# Mutating a minibinder against a DUF2314 protein

The surface covered by this binder combined strands, loops and helices, with aromatic and aliphatic side chains lying among charged ones. It belonged to a DUF2314 domain-containing protein from Sphingomonadales, and the sequence used may represent just one domain.

Target sequence: MHAAIVAAKRSLPVFFGHATSPGPGESNFIVKYDVVPEDKTEFVWAEVISHRGDVTIARILNTPADRRFKLGDQVTIRDAQIIDWGYFRDGKMQGGTTMRVLIGRMELAEARKMLNRLGW

Starting binder, 92 residues: DEEERLLRKIERAARLLLRFGGADIEVIRKLFEDLFALVDDYDDFQRRRSRRDRRGRRGRRRRRRFRRLKNRFAIALIIYLDRKDFRYIPSQ

Predicted complex (target, then binder):
Amino acid sequence: MHAAIVAAKRSLPVFFGHATSPGPGESNFIVKYDVVPEDKTEFVWAEVISHRGDVTIARILNTPADRRFKLGDQVTIRDAQIIDWGYFRDGKMQGGTTMRVLIGRMELAEARKMLNRLGW
Amino acid sequence: DEEERLLRKIERAARLLLRFGGADIEVIRKLFEDLFALVDDYDDFQRRRSRRDRRGRRGRRRRRRFRRLKNRFAIALIIYLDRKDFRYIPSQ
Repeated sequence: MHAAIVAAKRSLPVFFGHATSPGPGESNFIVKYDVVPEDKTEFVWAEVISHRGDVTIARILNTPADRRFKLGDQVTIRDAQIIDWGYFRDGKMQGGTTMRVLIGRMELAEARKMLNRLGW
Repeated sequence: DEEERLLRKIERAARLLLRFGGADIEVIRKLFEDLFALVDDYDDFQRRRSRRDRRGRRGRRRRRRFRRLKNRFAIALIIYLDRKDFRYIPSQ
């Protein structure tokens, strides 16, 4: 898991190259980030709206435990807060390195088959 | 049109999964089962259609729409699995 986070952080500039200038068939640019890095560690996913410098504006995709935030909120994310990213190209997930580790460790074979059907 | 109705059901199920990513595991499991049943129904519908019907402009647009819905479902499933993993990690 740790190596996957390191790989995701190191490749973040490549991801933002696609997210800010999407090619044909590229969509759903998402990041996993630490919601309040100075407090309790909690990670959620958000869909990228814009990126400039080391600042991302994104919309939250799942409800955080922190009550200051809710599903659909627009938030500001710094690159340092990001631990994974992903996007689709022609029905295939690009990136998602930490999630690929989880998928490889899943006990439920039917869930792995489902994810493979969906482009993982 | 049966195909359009199936596609709309799939789209609704995918949106519900994104809304309920923080819900009880049993609610999410039910939504996943329902969505995969719909995906199977759509695949069966496509196998019954003639090759000519699948290759037309309308058929190509519908396949692109189905792919987009699968993308939304894949994202909802990943968010659900990621949340489940956090709940079972002993960090105390």

The binder's helix 4 lay across target W45, F88, M99 and L118, while its helix 2 reached target M114 and R117. All structures and binding effects described here were computed, not measured. A script chose the mutations, applying each set to the current lead, which was initially the starting binder.

## Round 1: V39R/L77R

Binder V39, in helix 2, only grazed target R117, while L77, in helix 4, rested on target L115. The double mutant was predicted to bind worse and was dropped. It had no reliable pose. Positive charge may have been unwelcome beside the target's arginine, its leucine, or both.

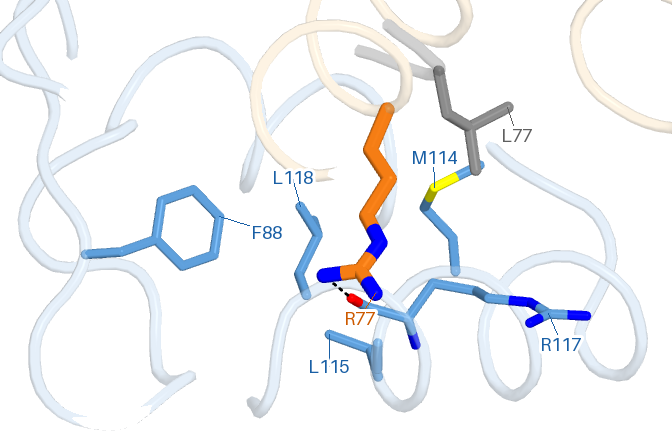
L77R near target M114, L115 and L118, with the old side chain gray, the new one orange and target residues blue. The close-ups each come from a single predicted structure, whose polar contacts are dashed; only those that persist from model to model count as bonds in the text.

## Round 2: I78M/I79L

In helix 4, binder I78 touched target M99, I103, L115 and W120, and I79 touched target W45, L61 and N62. Predicted binding was about the same, so the current lead stayed.

The pose shifted, putting M78 against target W45, M99 and W120, while L79 kept its predecessor's partners. Binder L81 gained contact with target M99 as D82 lost it. This patch seemed to accept some reshaping of nonpolar side chains.

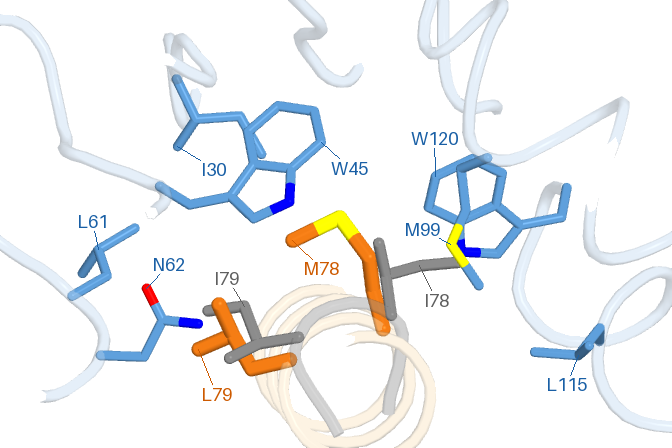
I78M/I79L with target W45, L61, N62, M99 and W120.

## Round 3: I75H/D82E/D85E

Binder I75 sat against target N28, I30 and F88. Farther along helix 4, D82 formed a salt bridge with target K32, hydrogen-bonded to W45 and touched M99. Binder loop residue D85 had no lasting contact.

This variant was predicted to bind worse, and its placement was uncertain. Histidine may have suited the nonpolar contacts poorly, or the longer glutamate at 82 may have overshot its partners.

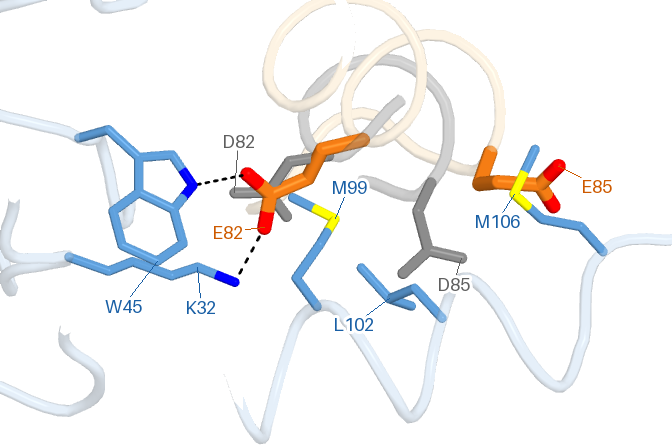
D82E and D85E near target K32, W45 and M99.

## Round 4: L77R/L81I

Binder L77 contacted target L115, and L81, a turn away, contacted target M106 and L115. Changing both gave worse predicted binding, with no dependable model of the complex. L77R had now appeared in two losing variants, suggesting that charge fitted this greasy spot badly, although it was never tested alone.

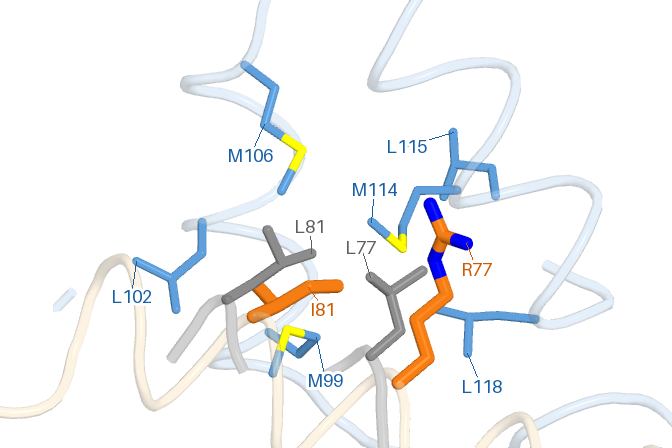
L77R/L81I near target M106, M114 and L115.

## Round 5: R67H/I75T/F86I

Binder R67, in helix 4, leaned on the target's D90 and G91 loop. Binder I75 touched target N28, I30 and F88, and loop residue F86 had no regular partner. The trio was predicted to bind worse and could not be placed with confidence. Threonine offers less nonpolar surface than isoleucine, one possible cause among three.

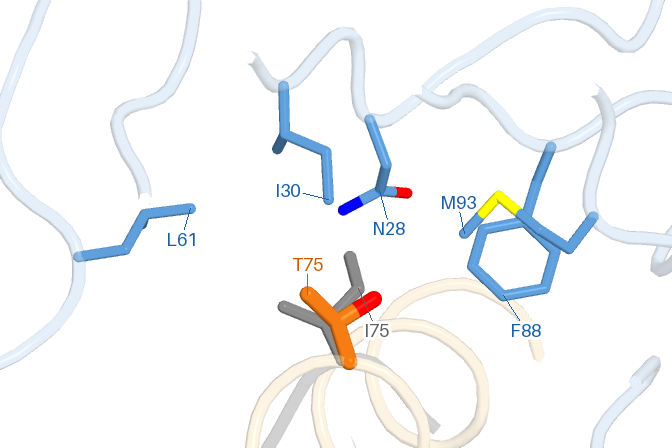
I75T beside target N28, I30 and F88.

## Round 6: E33D/F73L

Binder E33, in helix 2, had no persistent target contact, while F73, in helix 4, touched target L118. The pair was predicted to bind better and became the current lead.

D33 still had no partner and L73 still met target L118, but binder L77 now also reached target M114. The smaller leucine may have let the helices settle closer, though the contacts did not reveal which mutation mattered.

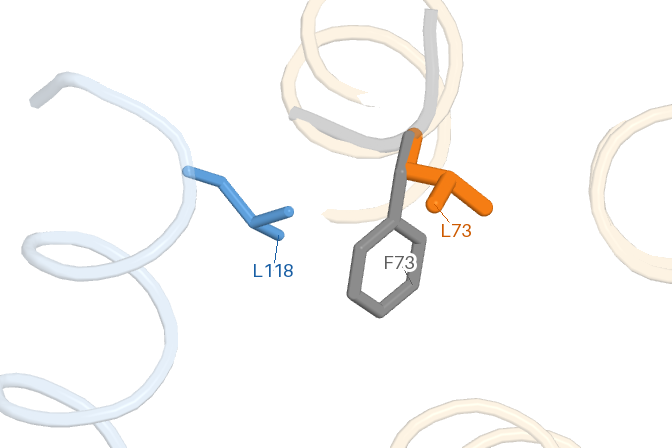
F73L next to target L118.

## Round 7: D43M/A74Y/I89L

Binder D43, in helix 2, made a salt bridge with target R117. Binder A74, in helix 4, nestled against target F88 and L118, and loop residue I89 had no stable contact. Binding was predicted to worsen, and no convincing pose emerged. Methionine could not supply the charge pairing, and a rigid tyrosine ring may have crowded the alanine's site.

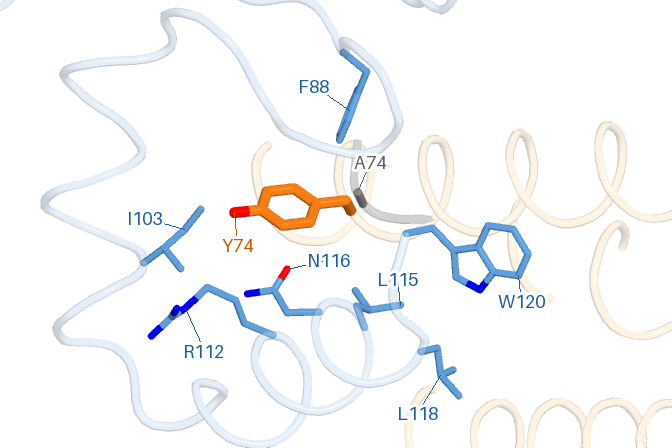
A74Y with target F88, L115, L118 and W120.

## Round 8: D82S/I89R

Binder D82 engaged target K32, W45 and M99, whereas I89 made no consistent contact. The resulting design was predicted to bind worse.

S82 kept the M99 contact but lost both the salt bridge to target K32 and the hydrogen bond to W45. R89 found no partner. The likeliest explanation was that serine, short and neutral, could not do the aspartate's polar work.

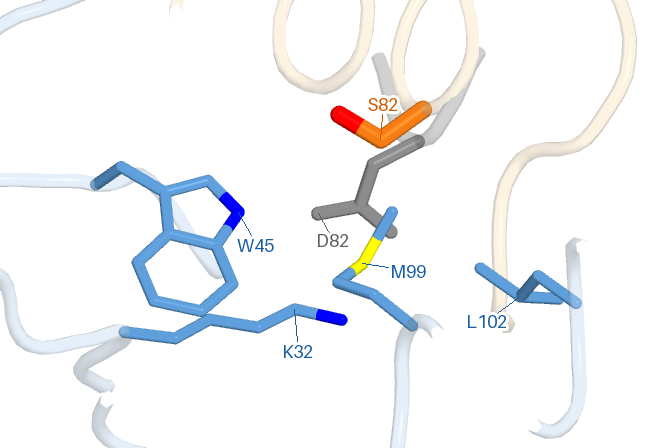
D82S facing target K32, W45 and M99.

## Round 9: R67Y/L73F

In the current lead, binder R67 touched target G91 and L73 touched target L118. Adding tyrosine and restoring the original phenylalanine made the predicted binding worse, leaving the pose unresolved. That fitted a preference for leucine at 73, but the tyrosine could equally have been responsible.

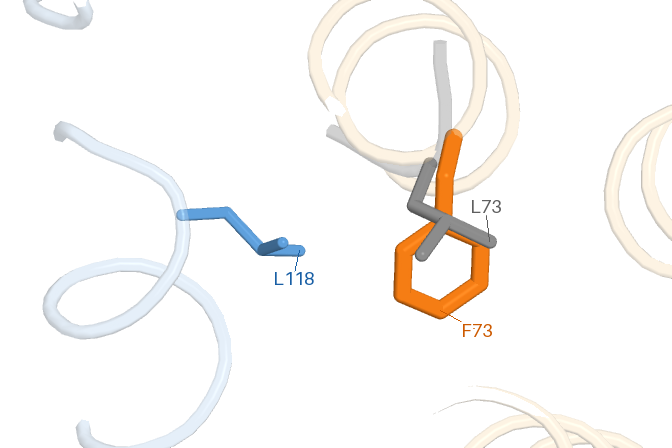
L73F beside target L118.

## Round 10: L77M/P90V

Binder L77 lay on target M114 and L115, and loop residue P90 had no fixed partner. This pair was predicted to bind about as well as the current lead and was not kept.

M77 retained those contacts and added target A111, V90 brushed target L108, and binder F36 lost touch with target R117. Unlike arginine, methionine preserved the nonpolar character of position 77, which probably explained why it was tolerated.

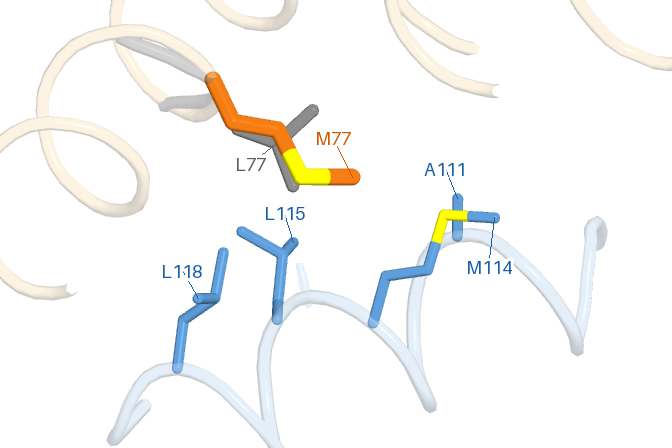
L77M among target A111, M114 and L115.

## Round 11: F36Y/D82E

Binder F36, in helix 2, pressed on target M114, R117 and L118, while D82 held target K32 and W45 and touched M99. Despite being conservative, the changes were predicted to make the design bind worse. No trustworthy pose was found. Glutamate kept the charge at 82, so reach may have mattered there too, unless the tyrosine hydroxyl was the problem.

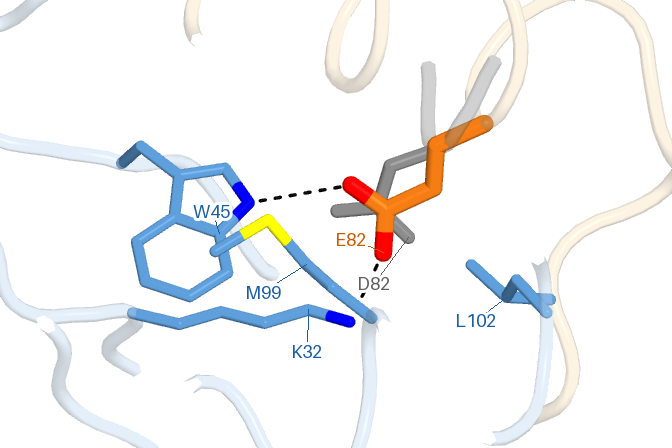
D82E near target K32, W45 and M99.

## Round 12: D82Y/Q92Y

Binder D82 again started out against target K32, W45 and M99, and the terminal Q92 had no steady partner. With two tyrosines, the binder was predicted to bind worse and lacked a well-defined position. Removing the carboxylate and adding bulk beside target K32 seemed the more plausible cause.

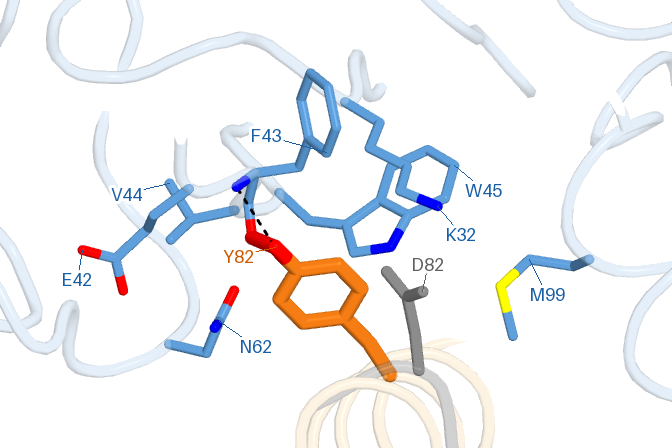
D82Y with target K32, W45, N62 and M99.

## Round 13: G22S/A74Q

Binder G22 sat in a loop without sustained target contact, and A74 touched target F88 and L118. This design was predicted to bind far better and took over as the current lead.

The pose shifted. Q74 lay against target F88 and hydrogen-bonded to the backbone of target G91 and R117. Binder D33 gained salt bridges with target K113 and R117, and binder N71 gained a hydrogen bond to target S27. In exchange, binder D40 lost its bridge to target R117, F36 left target M114, and K70 left target L118.

Glutamine's slender chain and amide tip probably let it reach backbone groups that alanine could not. S22 made no contact, but an indirect contribution could not be excluded.

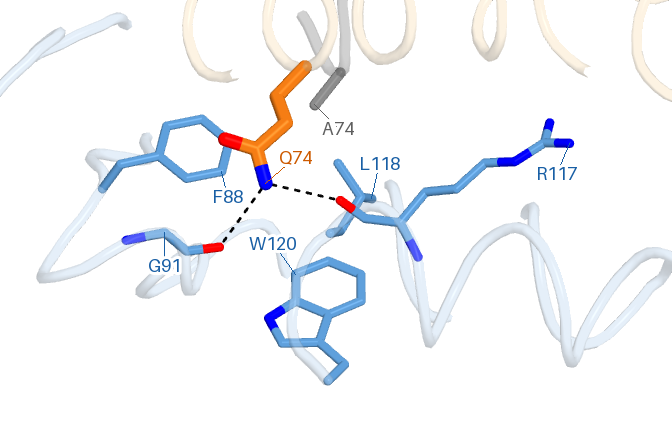
A74Q with target F88, G91, R117 and L118.

## Round 14: D33E/F36L

Binder D33 now paired with target K113 and R117, and F36 rested on that same arginine. Predicted binding became far worse, with no credible pose. The longer acid may have misaligned the salt bridges, or leucine may have missed the flat face that phenylalanine offered the arginine.

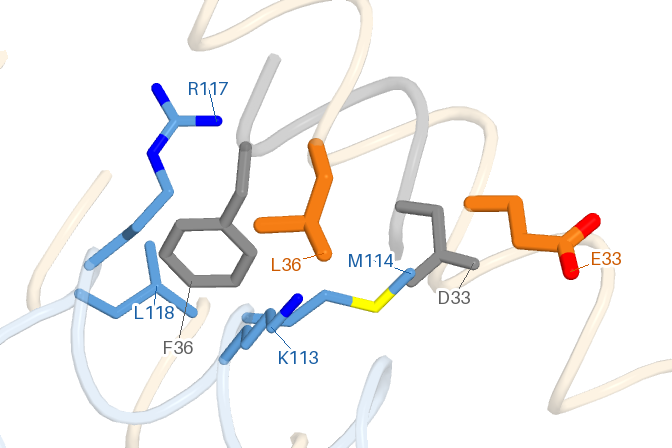
D33E/F36L near target K113, M114 and R117.

## Round 15: Q74F/I75M/I78Q

Binder Q74 touched target F88 and bonded to the G91 and R117 backbone. Binder I75 met target N28, I30 and F88, while I78 sat among target I30, W45, F88, M93 and L118.

The triple mutant was predicted to bind far worse, and the complex could not be modelled reliably. Phenylalanine could not make the amide's hydrogen bonds, and glutamine at 78 brought polarity into a hydrophobic pocket. Either could have been costly.

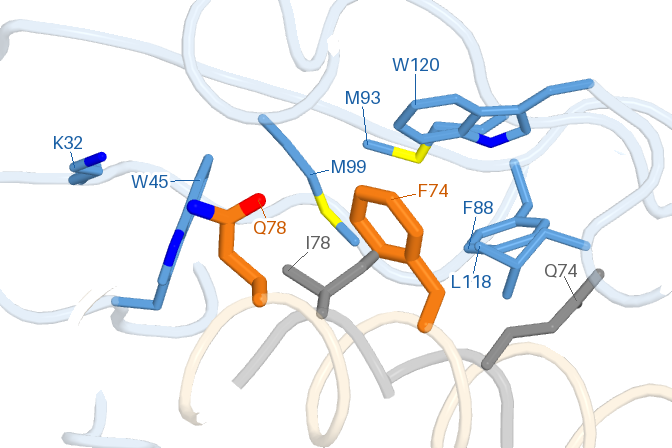
Q74F and I78Q with target W45, F88, M93 and L118.

## Round 16: D33Y/F36W

Binder D33 was salt-bridged to target K113 and R117, with F36 alongside R117. The variant carrying both new rings was predicted to bind worse.

W36 still touched target R117, while Y33 traded the salt bridges for a hydrogen bond to target E110. That was probably a poor exchange on this positively charged stretch of helix.

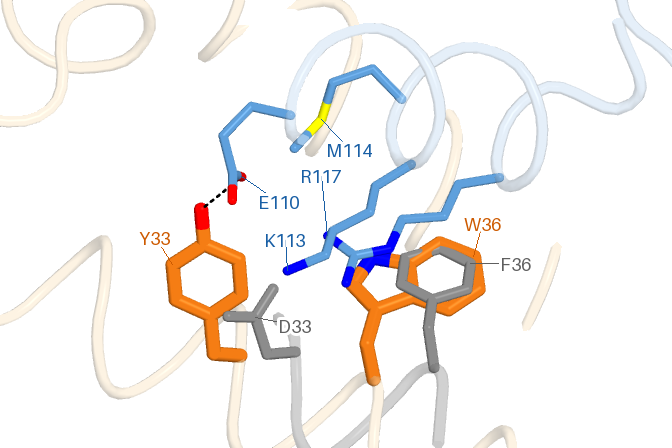
D33Y/F36W with target E110, K113 and R117.

## Round 17: R67M/A76R/I78V

Binder R67 had by now no steady target contact, nor did A76 in the same helix. Binder I78 contacted target I30, W45, F88, M93 and L118. Together the mutations were predicted to bind better, and all three were carried forward.

M67 settled on target D90, R76 skimmed target L61, and V78 touched target W45, M93, M99 and L118. Binder F86 gained target M114, while I75 lost target I30. Valine kept the pocket nonpolar and may have eased the fit, but its contribution could not be separated from the others.

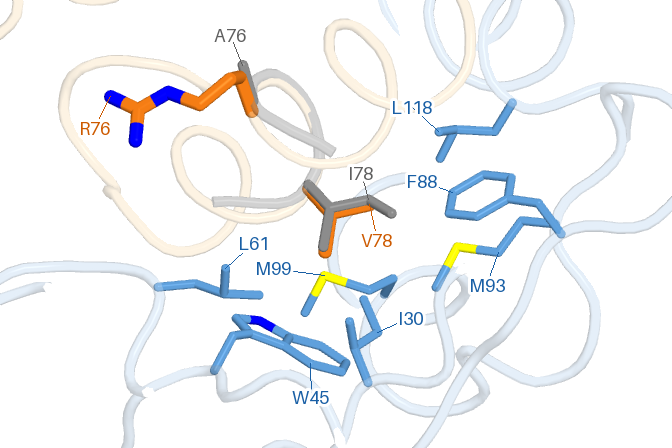
A76R and I78V near target W45, L61, M93, M99 and L118.

## Round 18: Q74Y/I89R

Binder Q74 touched target F88 and L118 and maintained its backbone hydrogen bonds, while I89 now lay against target E110. The mutant was predicted to bind far worse, with its pose in doubt. As in rounds 7 and 15, an aromatic ring at 74 accompanied a loss, suggesting a poor fit there. However, I89R had also appeared in an earlier losing variant.

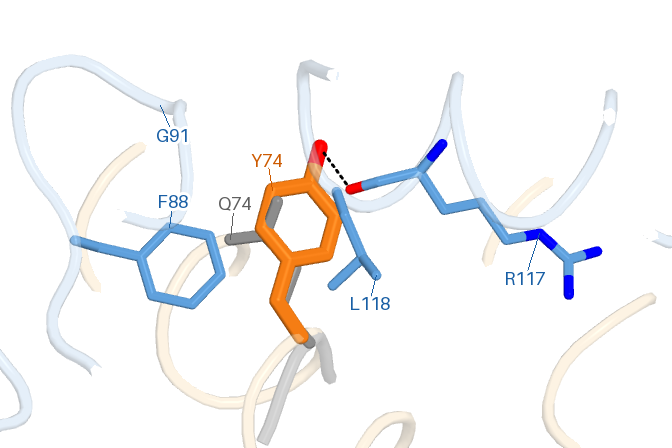
Q74Y with target F88, G91, R117 and L118.

## The best design and what the target wants

The round 17 design was best overall, carrying G22S/E33D/R67M/F73L/A74Q/A76R/I78V. It had a confidently modelled interface and was predicted to bind far better than the starting binder.

Final sequence: DEEERLLRKIERAARLLLRFGSADIEVIRKLFDDLFALVDDYDDFQRRRSRRDRRGRRGRRRRRRFMRLKNRLQIRLVIYLDRKDFRYIPSQ

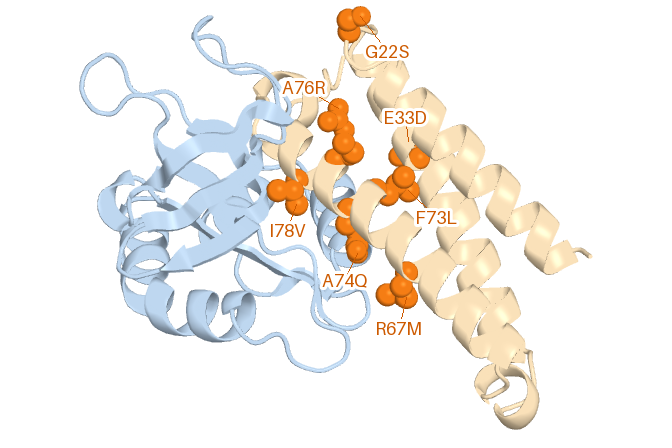
The final complex, with the target pale blue, the binder pale orange and side chains that differ from the start shown as orange spheres.

The predictions favored nonpolar side chains along binder helix 4: isoleucine at 75 against target F88, valine at 78 and isoleucine at 79 around target W45, and leucines at 77 and 81 against target M114. Methionine at 77 or 78 and leucine at 79 appeared tolerable in the earlier pose.

Around that core, they favored well-placed polar groups. Binder Q74 reached the target backbone at G91 and R117, N71 bonded to target S27 and N28, and D82 served target K32 and W45. On helix 2, aspartate at 33 matched target K113 and R117, with phenylalanine at 36 beside the arginine.

Since every round combined mutations, these preferences remained inferences. The predictions argued against aromatic rings at 74, polar or charged residues at 75, 77 and 78, and replacing D33, F36 or D82, even with a close chemical relative.